Designing a minibinder against an acyl-CoA thioesterase

The target is an acyl-CoA thioesterase from Acidobacteriota.

Target sequence: MHGYPLVVPIQVRWRDLDPLDHVNNAVFVTYLEYARIRAWQRFLEYSRGSDVPFVVARIAIDYRRPIRLTDEVKVGVRTARVGRRSFTYEYRIEASGELAAEAESVQVLVDHAGGRTVEVPPEMRRALEEMRGDQD

Starting binder sequence: HVRVLNERAEATRAPDGKGALLRLSVTAETPEGRRTLEAERFSPNWPDSNEPLYSFAKEFQAAAERALGLR

Predicted structure:
């Protein structure tokens, strides 16, 4: 998947389907969540001592075509922006090599108690910047 | 005769961190021209559950189909 440093395969489940045999649009949010977990695991592998929790402040998804049970589904993840206290991922969902959805999410860093926003640490900022991919 | 061009979903967390505003839209080409239908709903349970988004999406899809003449 061009321009996306992280590509996560998704197993479509029978229970994901609506009565029209298409993946329910709300389930796409779950695919993004799984891809974000995989991005976090990659970050932990490349970062030492930078264990700052975050919350998802916003998700937006544009649906381009339905996904069916028989599709091979992949989610590409890249960093779109790194702010002072937040970062934005962009996502591309492909179904059998065709564009199914485009999405973004905004994550805000919080202290371990979850009550205050905190700045993106230098190590985390560097790791996020390495995940930008091709955004032209 | 009616062609869906785009569907969009958004969830934005409330400033107090409790719940989210959900926004849904569909844009379609119709014989009368291009139409965009939108709806929004507050969910006090996001991000603890995506079920309110699922329910809202089903309701919105049904309402949009009626408004666009899809049956």
């Amino acid at each position: 998947m061009h321009g996306y440093p992280l590509v996560v395969p998704i197993q479509v489940r029978w229970r994901d389907l609506d009565p029209l045999d298409h993946v329910n649009n709300a389930v796409f949010v779950t695919y993004l969540e799984y891809a974000r977990i995989r991005a976090w695991q990659r970050f932990l592998e490349y970062s030492r001592g930078s264990d700052v929790p975050f919350v998802v402040a916003r998700i937006a998804i544009d649906y381009r075509r339905p996904i069916r049970l028989t599709d091979e589904v992949k989610v590409g993840v890249r960093t779109a922006r790194v702010g002072r206290r937040s970062f934005t991922y962009e996502y591309r969902i492909e179904a059998s090599g065709e564009l199914a959805a485009e999405a973004e999410s905004v994550q805000v860093l919080v202290d371990h108690a979850g009550g205050r926003t905190v700045e993106v640490p230098p190590e985390m900022r560097r790791a996020l910047e390495e995940m930008r991919g091709d955004q032209d | 005769h009616v062609r869906v061009l785009n569907e969009r979903a958004e969830a934005t967390r409330a400033p107090d961190g409790k719940g989210a505003l959900l926004r849904l839209s569909v844009t379609a080409e119709t014989p009368e021209g291009r139409r965009t239908l939108e709806a929004e709903r507050f969910s006090p349970n996001w991000p603890d559950s995506n079920e309110p988004l699922y329910s809202f999406a089903k309701e919105f899809q049904a309402a949009a189909e009626r408004a666009l003449g899809l049956r």

All structures and effects on binding here are computed predictions, presumably reasonable guesses but not measurements.

Q: What does A9Q + R13Q, in the first strand, do to the starting binder?

A: It is predicted to weaken binding. Binder A9 and R13 originally pair backbones with target I61 and A57, and A9 rests against target Y63. The new design cannot be placed reliably on the target, so neither change can be singled out. The starting binder remains the current lead.

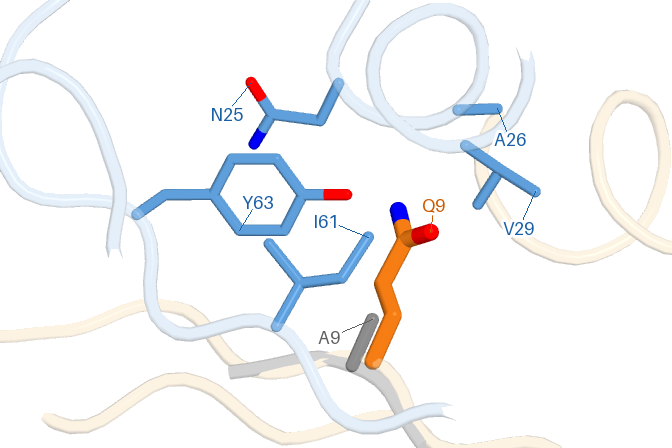
A9Q near target I61 and Y63, with the old side chain gray, the new one orange and target residues blue. These views use one predicted model apiece and draw its polar contacts as dashes; the text counts only contacts that most of the models share.

Q: How does R8Q, in the same strand, fare?

A: It brings a large predicted loss. Binder R8 lies against target D62 and forms a salt bridge with it, despite the nearby positive charge of target R58. The glutamine design has no dependable modelled position, but losing that charge pair is a plausible cause. R8 stays.

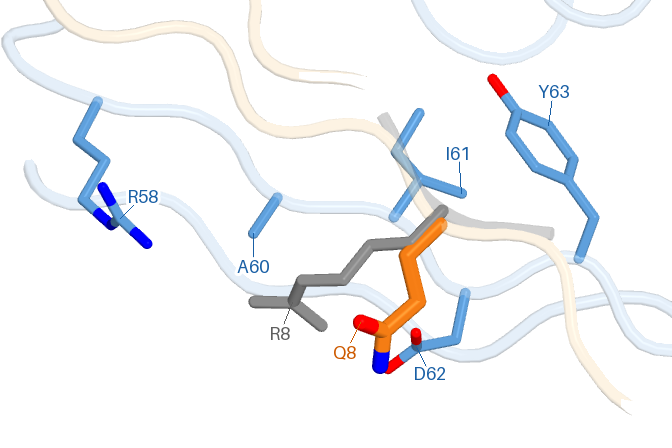
R8Q, laid onto the earlier design's pose, near target R58 and D62.

Q: What about N6D + A9N + N50E, spanning the first strand and a loop?

A: The modelled interface deteriorates sharply. In the current lead, binder N6 hydrogen bonds to target D62 and R64, A9 meets target Y63, and N50 grazes target V29 and T30. The new design's placement is too uncertain for contacts to explain the result, and all three changes are dropped.

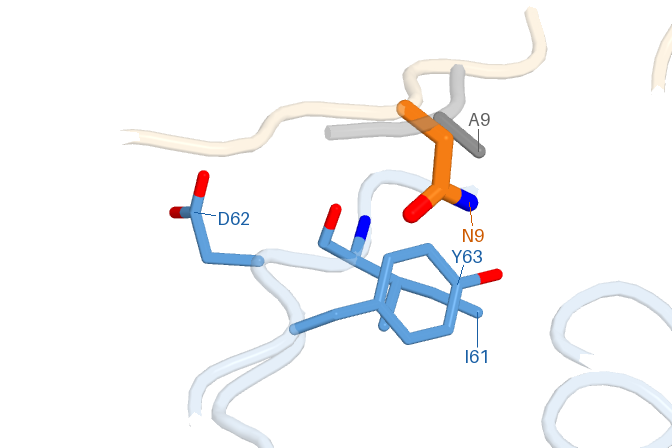
A9N, laid onto the earlier design's pose, beside target I61, D62 and Y63.

Q: What follows from E7H + R13L, both in the first strand?

A: Predicted binding is about the same. Like the glutamate, binder H7 hydrogen bonds to target N25 and meets target Y63 through backbone pairing and packing. Binder L13 likewise keeps the pairing and packing with target A57. These preserved contacts fit the even result, and the current lead stands.

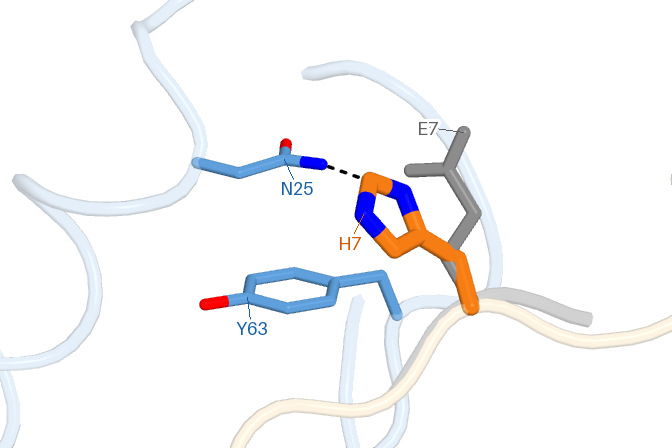
E7H beside target N25 and Y63.

Q: What happens with E7G at that same strand position?

A: The modelled interface improves. Glycine gives up the hydrogen bond to target N25 and the packing against target Y63, keeping only backbone pairing. Binder R8 loses its packing against target D62, but binder N50, A57 and Q61 gain contacts with target V29, A26 and D18, respectively. Removing the side chain may let the binder's helix settle closer. This design becomes the current lead.

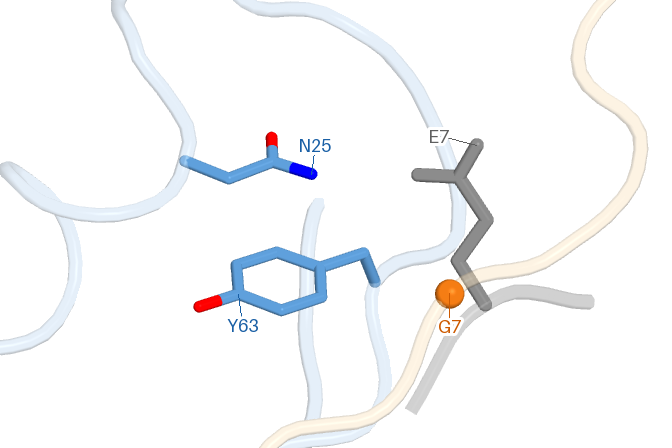
E7G beside target N25 and Y63.

Q: How does the loop change L70F compare?

A: The design is expected to be a weaker binder. Binder L70 only brushes target L20, and the larger phenylalanine finds no lasting partner. Binder R8 and E10 gain some packing, while A9 loses its packing against target Y63, so the effect may be indirect. Leucine stays.

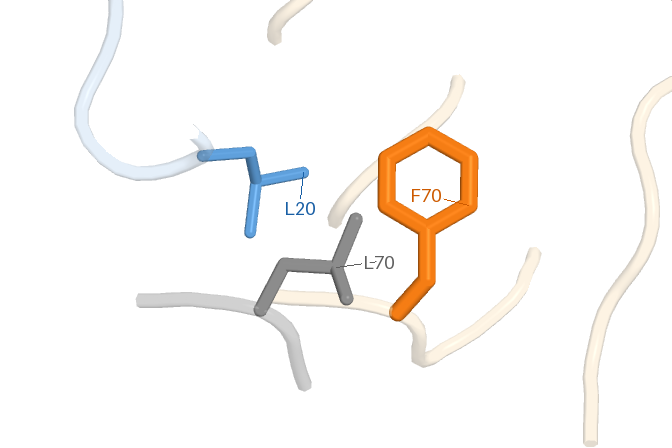
L70F near target L20.

Q: What does R8M do in the first strand?

A: It is predicted to weaken binding greatly and is discarded. Methionine is long but uncharged, so the salt bridge to target D62 disappears, leaving only glancing contact with target I61, D62 and Y63. Binder N50, Y54 and Q61 also lose contacts. Together with R8Q, this suggests that the positive charge matters more than relief from repulsion by target R58.

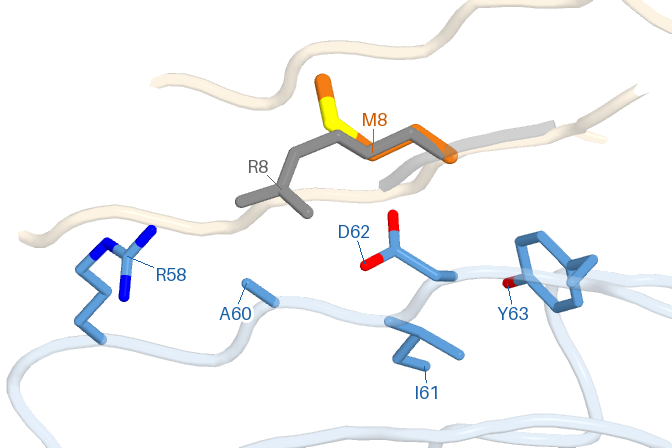
R8M near target R58, I61, D62 and Y63.

Q: And Q61M, in the binder's helix?

A: The modelled interface holds about level. Binder Q61 hydrogen bonds to target D18 and the backbone of target N25, whereas methionine makes no persistent contact. New contacts elsewhere may compensate, including a hydrogen bond from binder N50 to target T30 and packing of binder Y54 against target N24. The current lead keeps Q61.

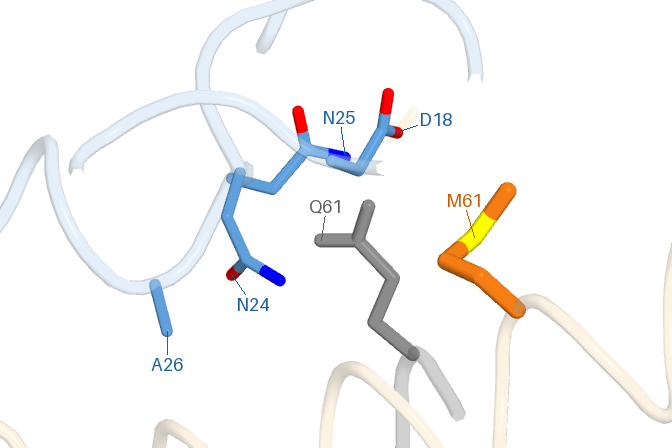
Q61M near target D18, N24, N25 and A26.

Q: What comes of pairing strand and loop changes in G7I + N50D?

A: The result is a predicted loss. Binder I7 restores packing against target Y63, but D50 replaces a hydrogen bond to target E33 with a close approach of two negative charges. Binder Q61 also loses its hydrogen bonds to target D18 and N25. Repulsion, renewed bulk at position 7, or both could be responsible, and neither change is kept.

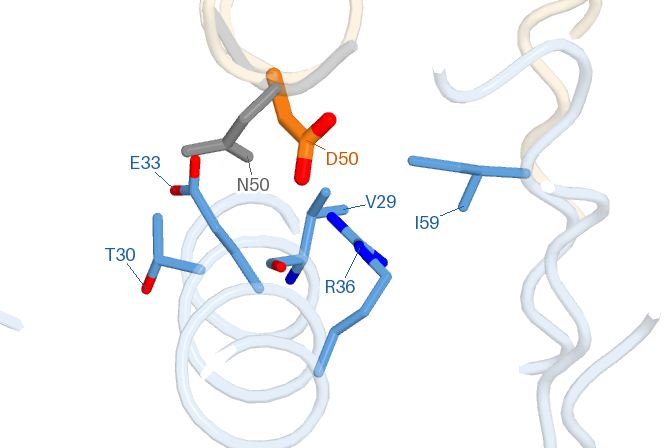
N50D near target V29, E33 and R36.

Q: How does L53I, in the helix, turn out?

A: The modelled interface deteriorates. Both side chains rest against target V29, but binder Q61 loses its hydrogen bond to target D18. Isoleucine branches closer to the backbone than leucine and may shift how the helix sits. L53 is retained.

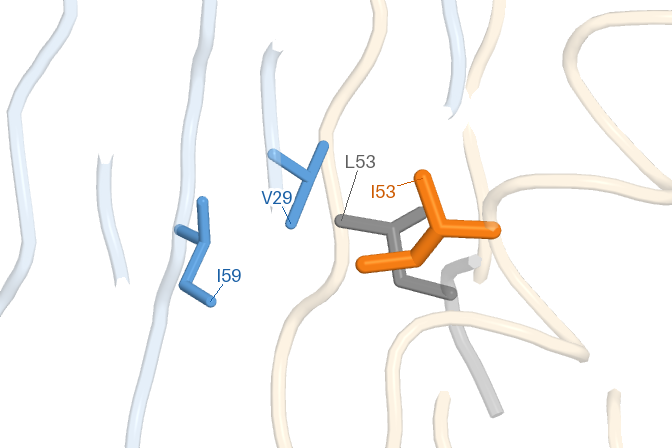
L53I beside target V29 and I59.

Q: What is the effect of A57K, one turn along the binder's helix?

A: Weaker binding is predicted. The alanine sits against target A26, while lysine contacts target N25 instead. Although the first strand gains contacts with target D62, binder N50 and L53 lose packing against target V29, and Y54 against target V27. The long, charged side chain may fit this space poorly, and it is not adopted.

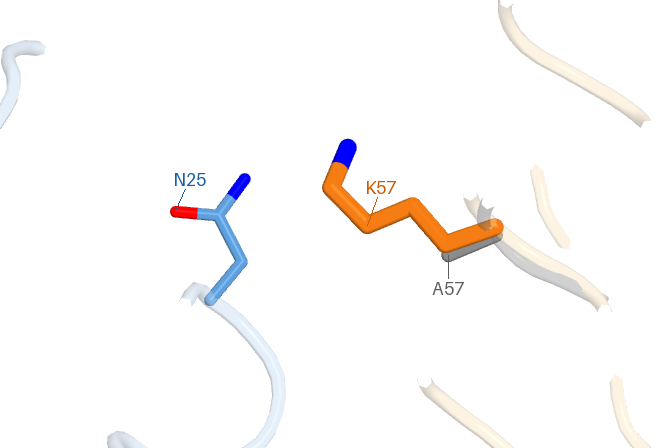
A57K beside target N25, with the old binder laid onto the new pose.

Q: Where does the loop change L70I leave the design?

A: It is expected to be a weaker binder. The leucine's faint contact with target L20 gives way to no stable contact, and binder Q61 loses its hydrogen bond to the backbone of target N25. As with L70F, the local contacts explain little. The current lead is unchanged.

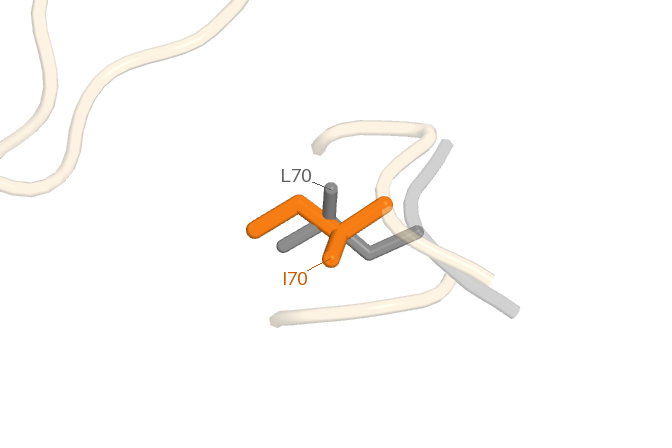
L70I, with the old binder laid onto the new pose and no target residue close enough to draw.

Q: What does N6D + E10D do in the first strand?

A: It produces a large predicted loss. Binder D6 turns a hydrogen bond with target R64 into a salt bridge, and D10 keeps the salt bridge to target R58. Binder Q61 loses its hydrogen bond to target N25, but the contacts hardly account for so large a drop. A new charge pair is no guarantee of a gain, and both changes are dropped.

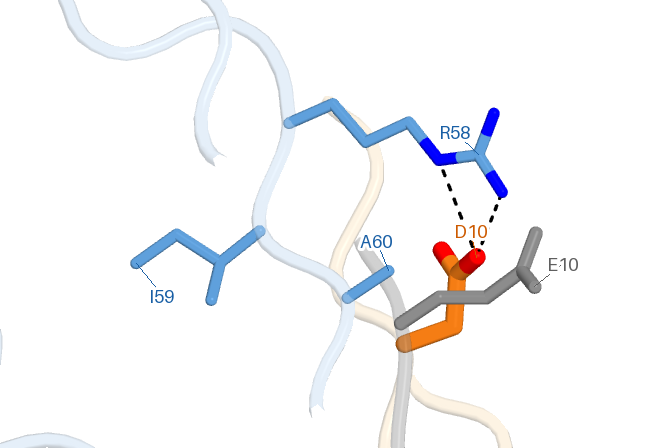
E10D near target R58, I59 and A60.

Q: How about A9S + A57V, in the binder's first strand and helix?

A: The pair is predicted to strengthen binding greatly. Binder S9 keeps the alanine's contacts, and its small polar side chain adds a hydrogen bond to target Y63. Binder V57, compact and hydrophobic, covers target N25 as well as A26. Either or both may outweigh the packing that binder W46 loses against target V56. Both enter the current lead.

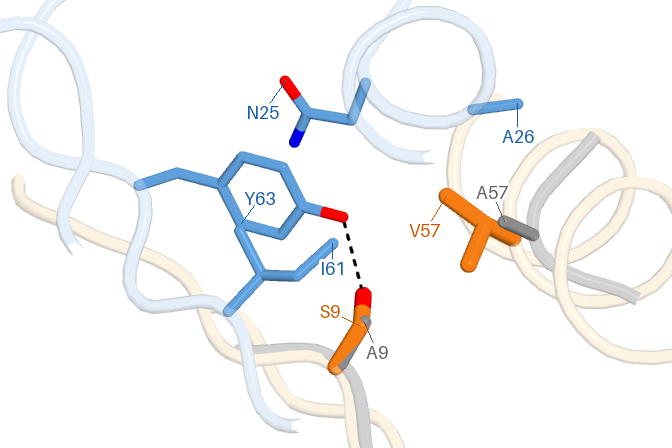
A9S + A57V with target N25, A26, I61 and Y63.

Q: What happens when the strand change R13L is made alone?

A: This design is expected to be a stronger binder, and it becomes the current lead. Leucine keeps backbone pairing and packing with target A57 but gives up the arginine's contacts with target V55 and V56. Binder P47 now meets target V55, while N50 loses packing against target V29. A nonpolar side chain may suit this hydrophobic stretch. The even result of E7H + R13L suggests that the benefit depends on the surrounding sequence.

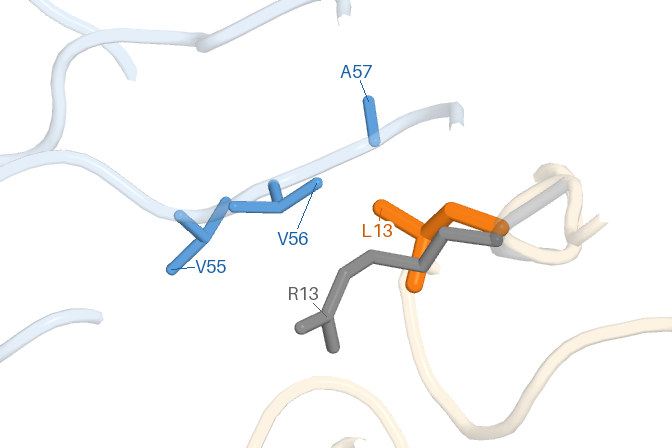
R13L beside target V55, V56 and A57.

Q: How does E10Q, in the first strand, compare?

A: The modelled interface deteriorates sharply. Glutamine rests against target A60 but cannot replace the glutamate's salt bridge to target R58. Binder T12 also loses its hydrogen bond to that arginine, and E65 its packing against target L20. Since the two side chains are similar in size, charge is the likely cause. E10 stays.

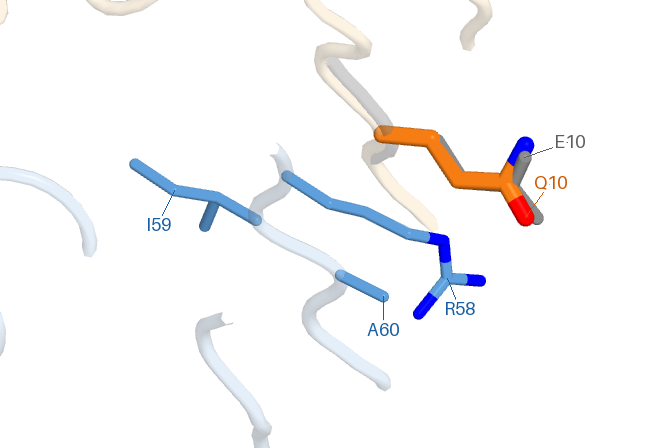
E10Q near target R58, I59 and A60.

Q: What results from F42Y + D48N + E65Q, in the third strand, a loop and the helix?

A: There is a predicted gain. Binder Q65 hydrogen bonds to target D18, where the glutamate brought like charges together, and still meets target L20. Binder N48, unlike the aspartate, hydrogen bonds to the backbone of target F54. Neither residue at position 42 has a lasting target contact. Binder N50 gains contacts with target R36 and I59, while P47 loses packing against target V55. The credit cannot be divided, and all three changes join the current lead.

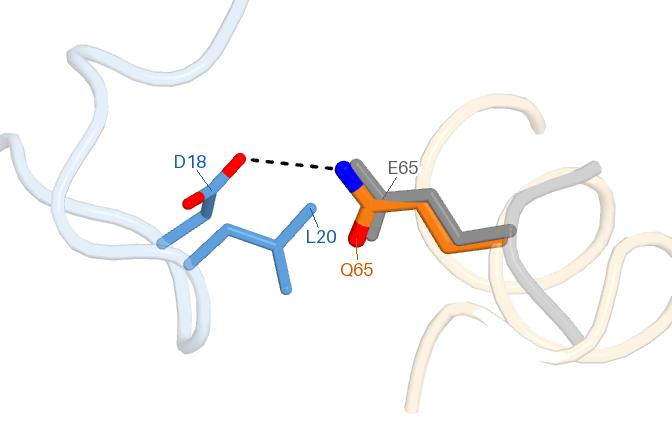
E65Q beside target D18 and L20.

Q: What does N50P do in the loop?

A: It is predicted to weaken binding. Binder N50 hydrogen bonds to target R36 and lies against target I59, whereas proline rests against target E33. Its side chain cannot hydrogen bond and also constrains the backbone, either of which could matter. N50 is kept.

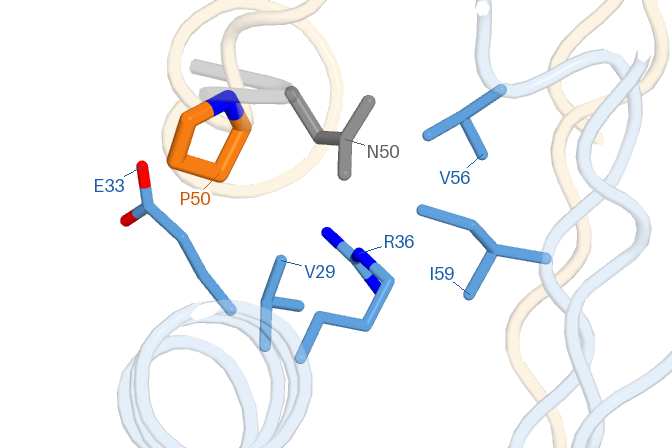
N50P near target E33, R36 and I59.

Q: How does the helix respond to Y54W + K58P + Q61N?

A: The design is expected to be a much weaker binder and is set aside. Binder Y54 spans target A26, V27 and T30, but tryptophan keeps only A26. The shorter binder N61 loses the hydrogen bonds to target D18 and N25. Position 58 hardly reaches the target either way, though proline may distort the helix. Binder N48 and N50 lose contacts too, and no single change can be blamed.

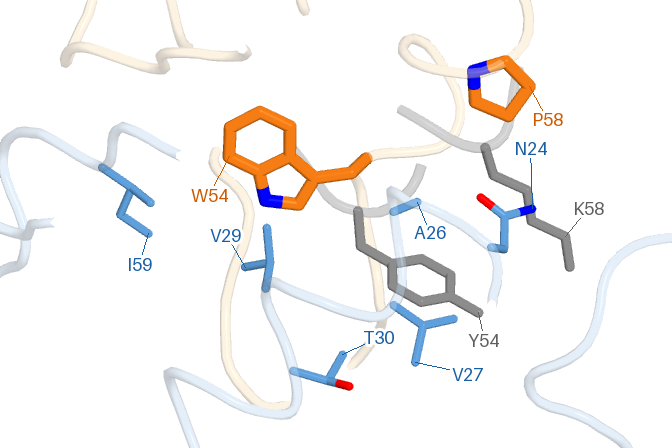
Y54W + K58P near target N24, A26, V27 and T30.

The best design overall carries E7G + A9S + R13L + F42Y + D48N + A57V + E65Q. Its interface is modelled with confidence, and it is expected to be a much stronger binder than the starting design.

Final binder sequence: HVRVLNGRSEATLAPDGKGALLRLSVTAETPEGRRTLEAERYSPNWPNSNEPLYSFVKEFQAAAQRALGLR

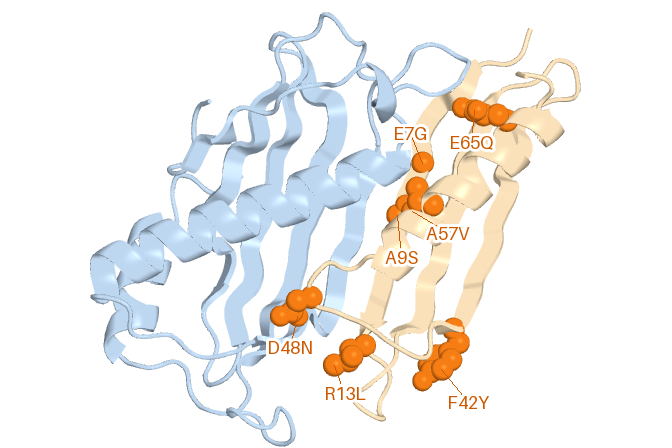
The final complex, with the target pale blue, the binder pale orange and side chains that differ from the start as orange spheres.

For this target, the predictions favor a binder strand whose positions 7, 9, 11 and 13 pair backbones with target Y63, I61, I59 and A57. Between them belong complementary charges, with binder R8 facing target D62 and binder E10 facing target R58. Glycine is favored at position 7 and leucine at 13, while serine at 9, favored together with valine at 57, offers a hydrogen bond to target Y63.

On the binder's helix, the predictions favor L53, Y54 and a compact V57 covering the patch around target A26, V27 and V29. Neutral amides suit the surroundings, with binder Q61 and Q65 facing target D18, and loop residues N48 and N50 reaching the target's F54 backbone and R36. Leucine is preferred at binder position 70, near target L20. The predictions argue against neutralizing binder positions 8 or 10, and against proline at 50, isoleucine at 53 or lysine at 57. Acidic residues at 6 or 50 and proline in the helix also look unfavorable, though these appear only alongside other changes.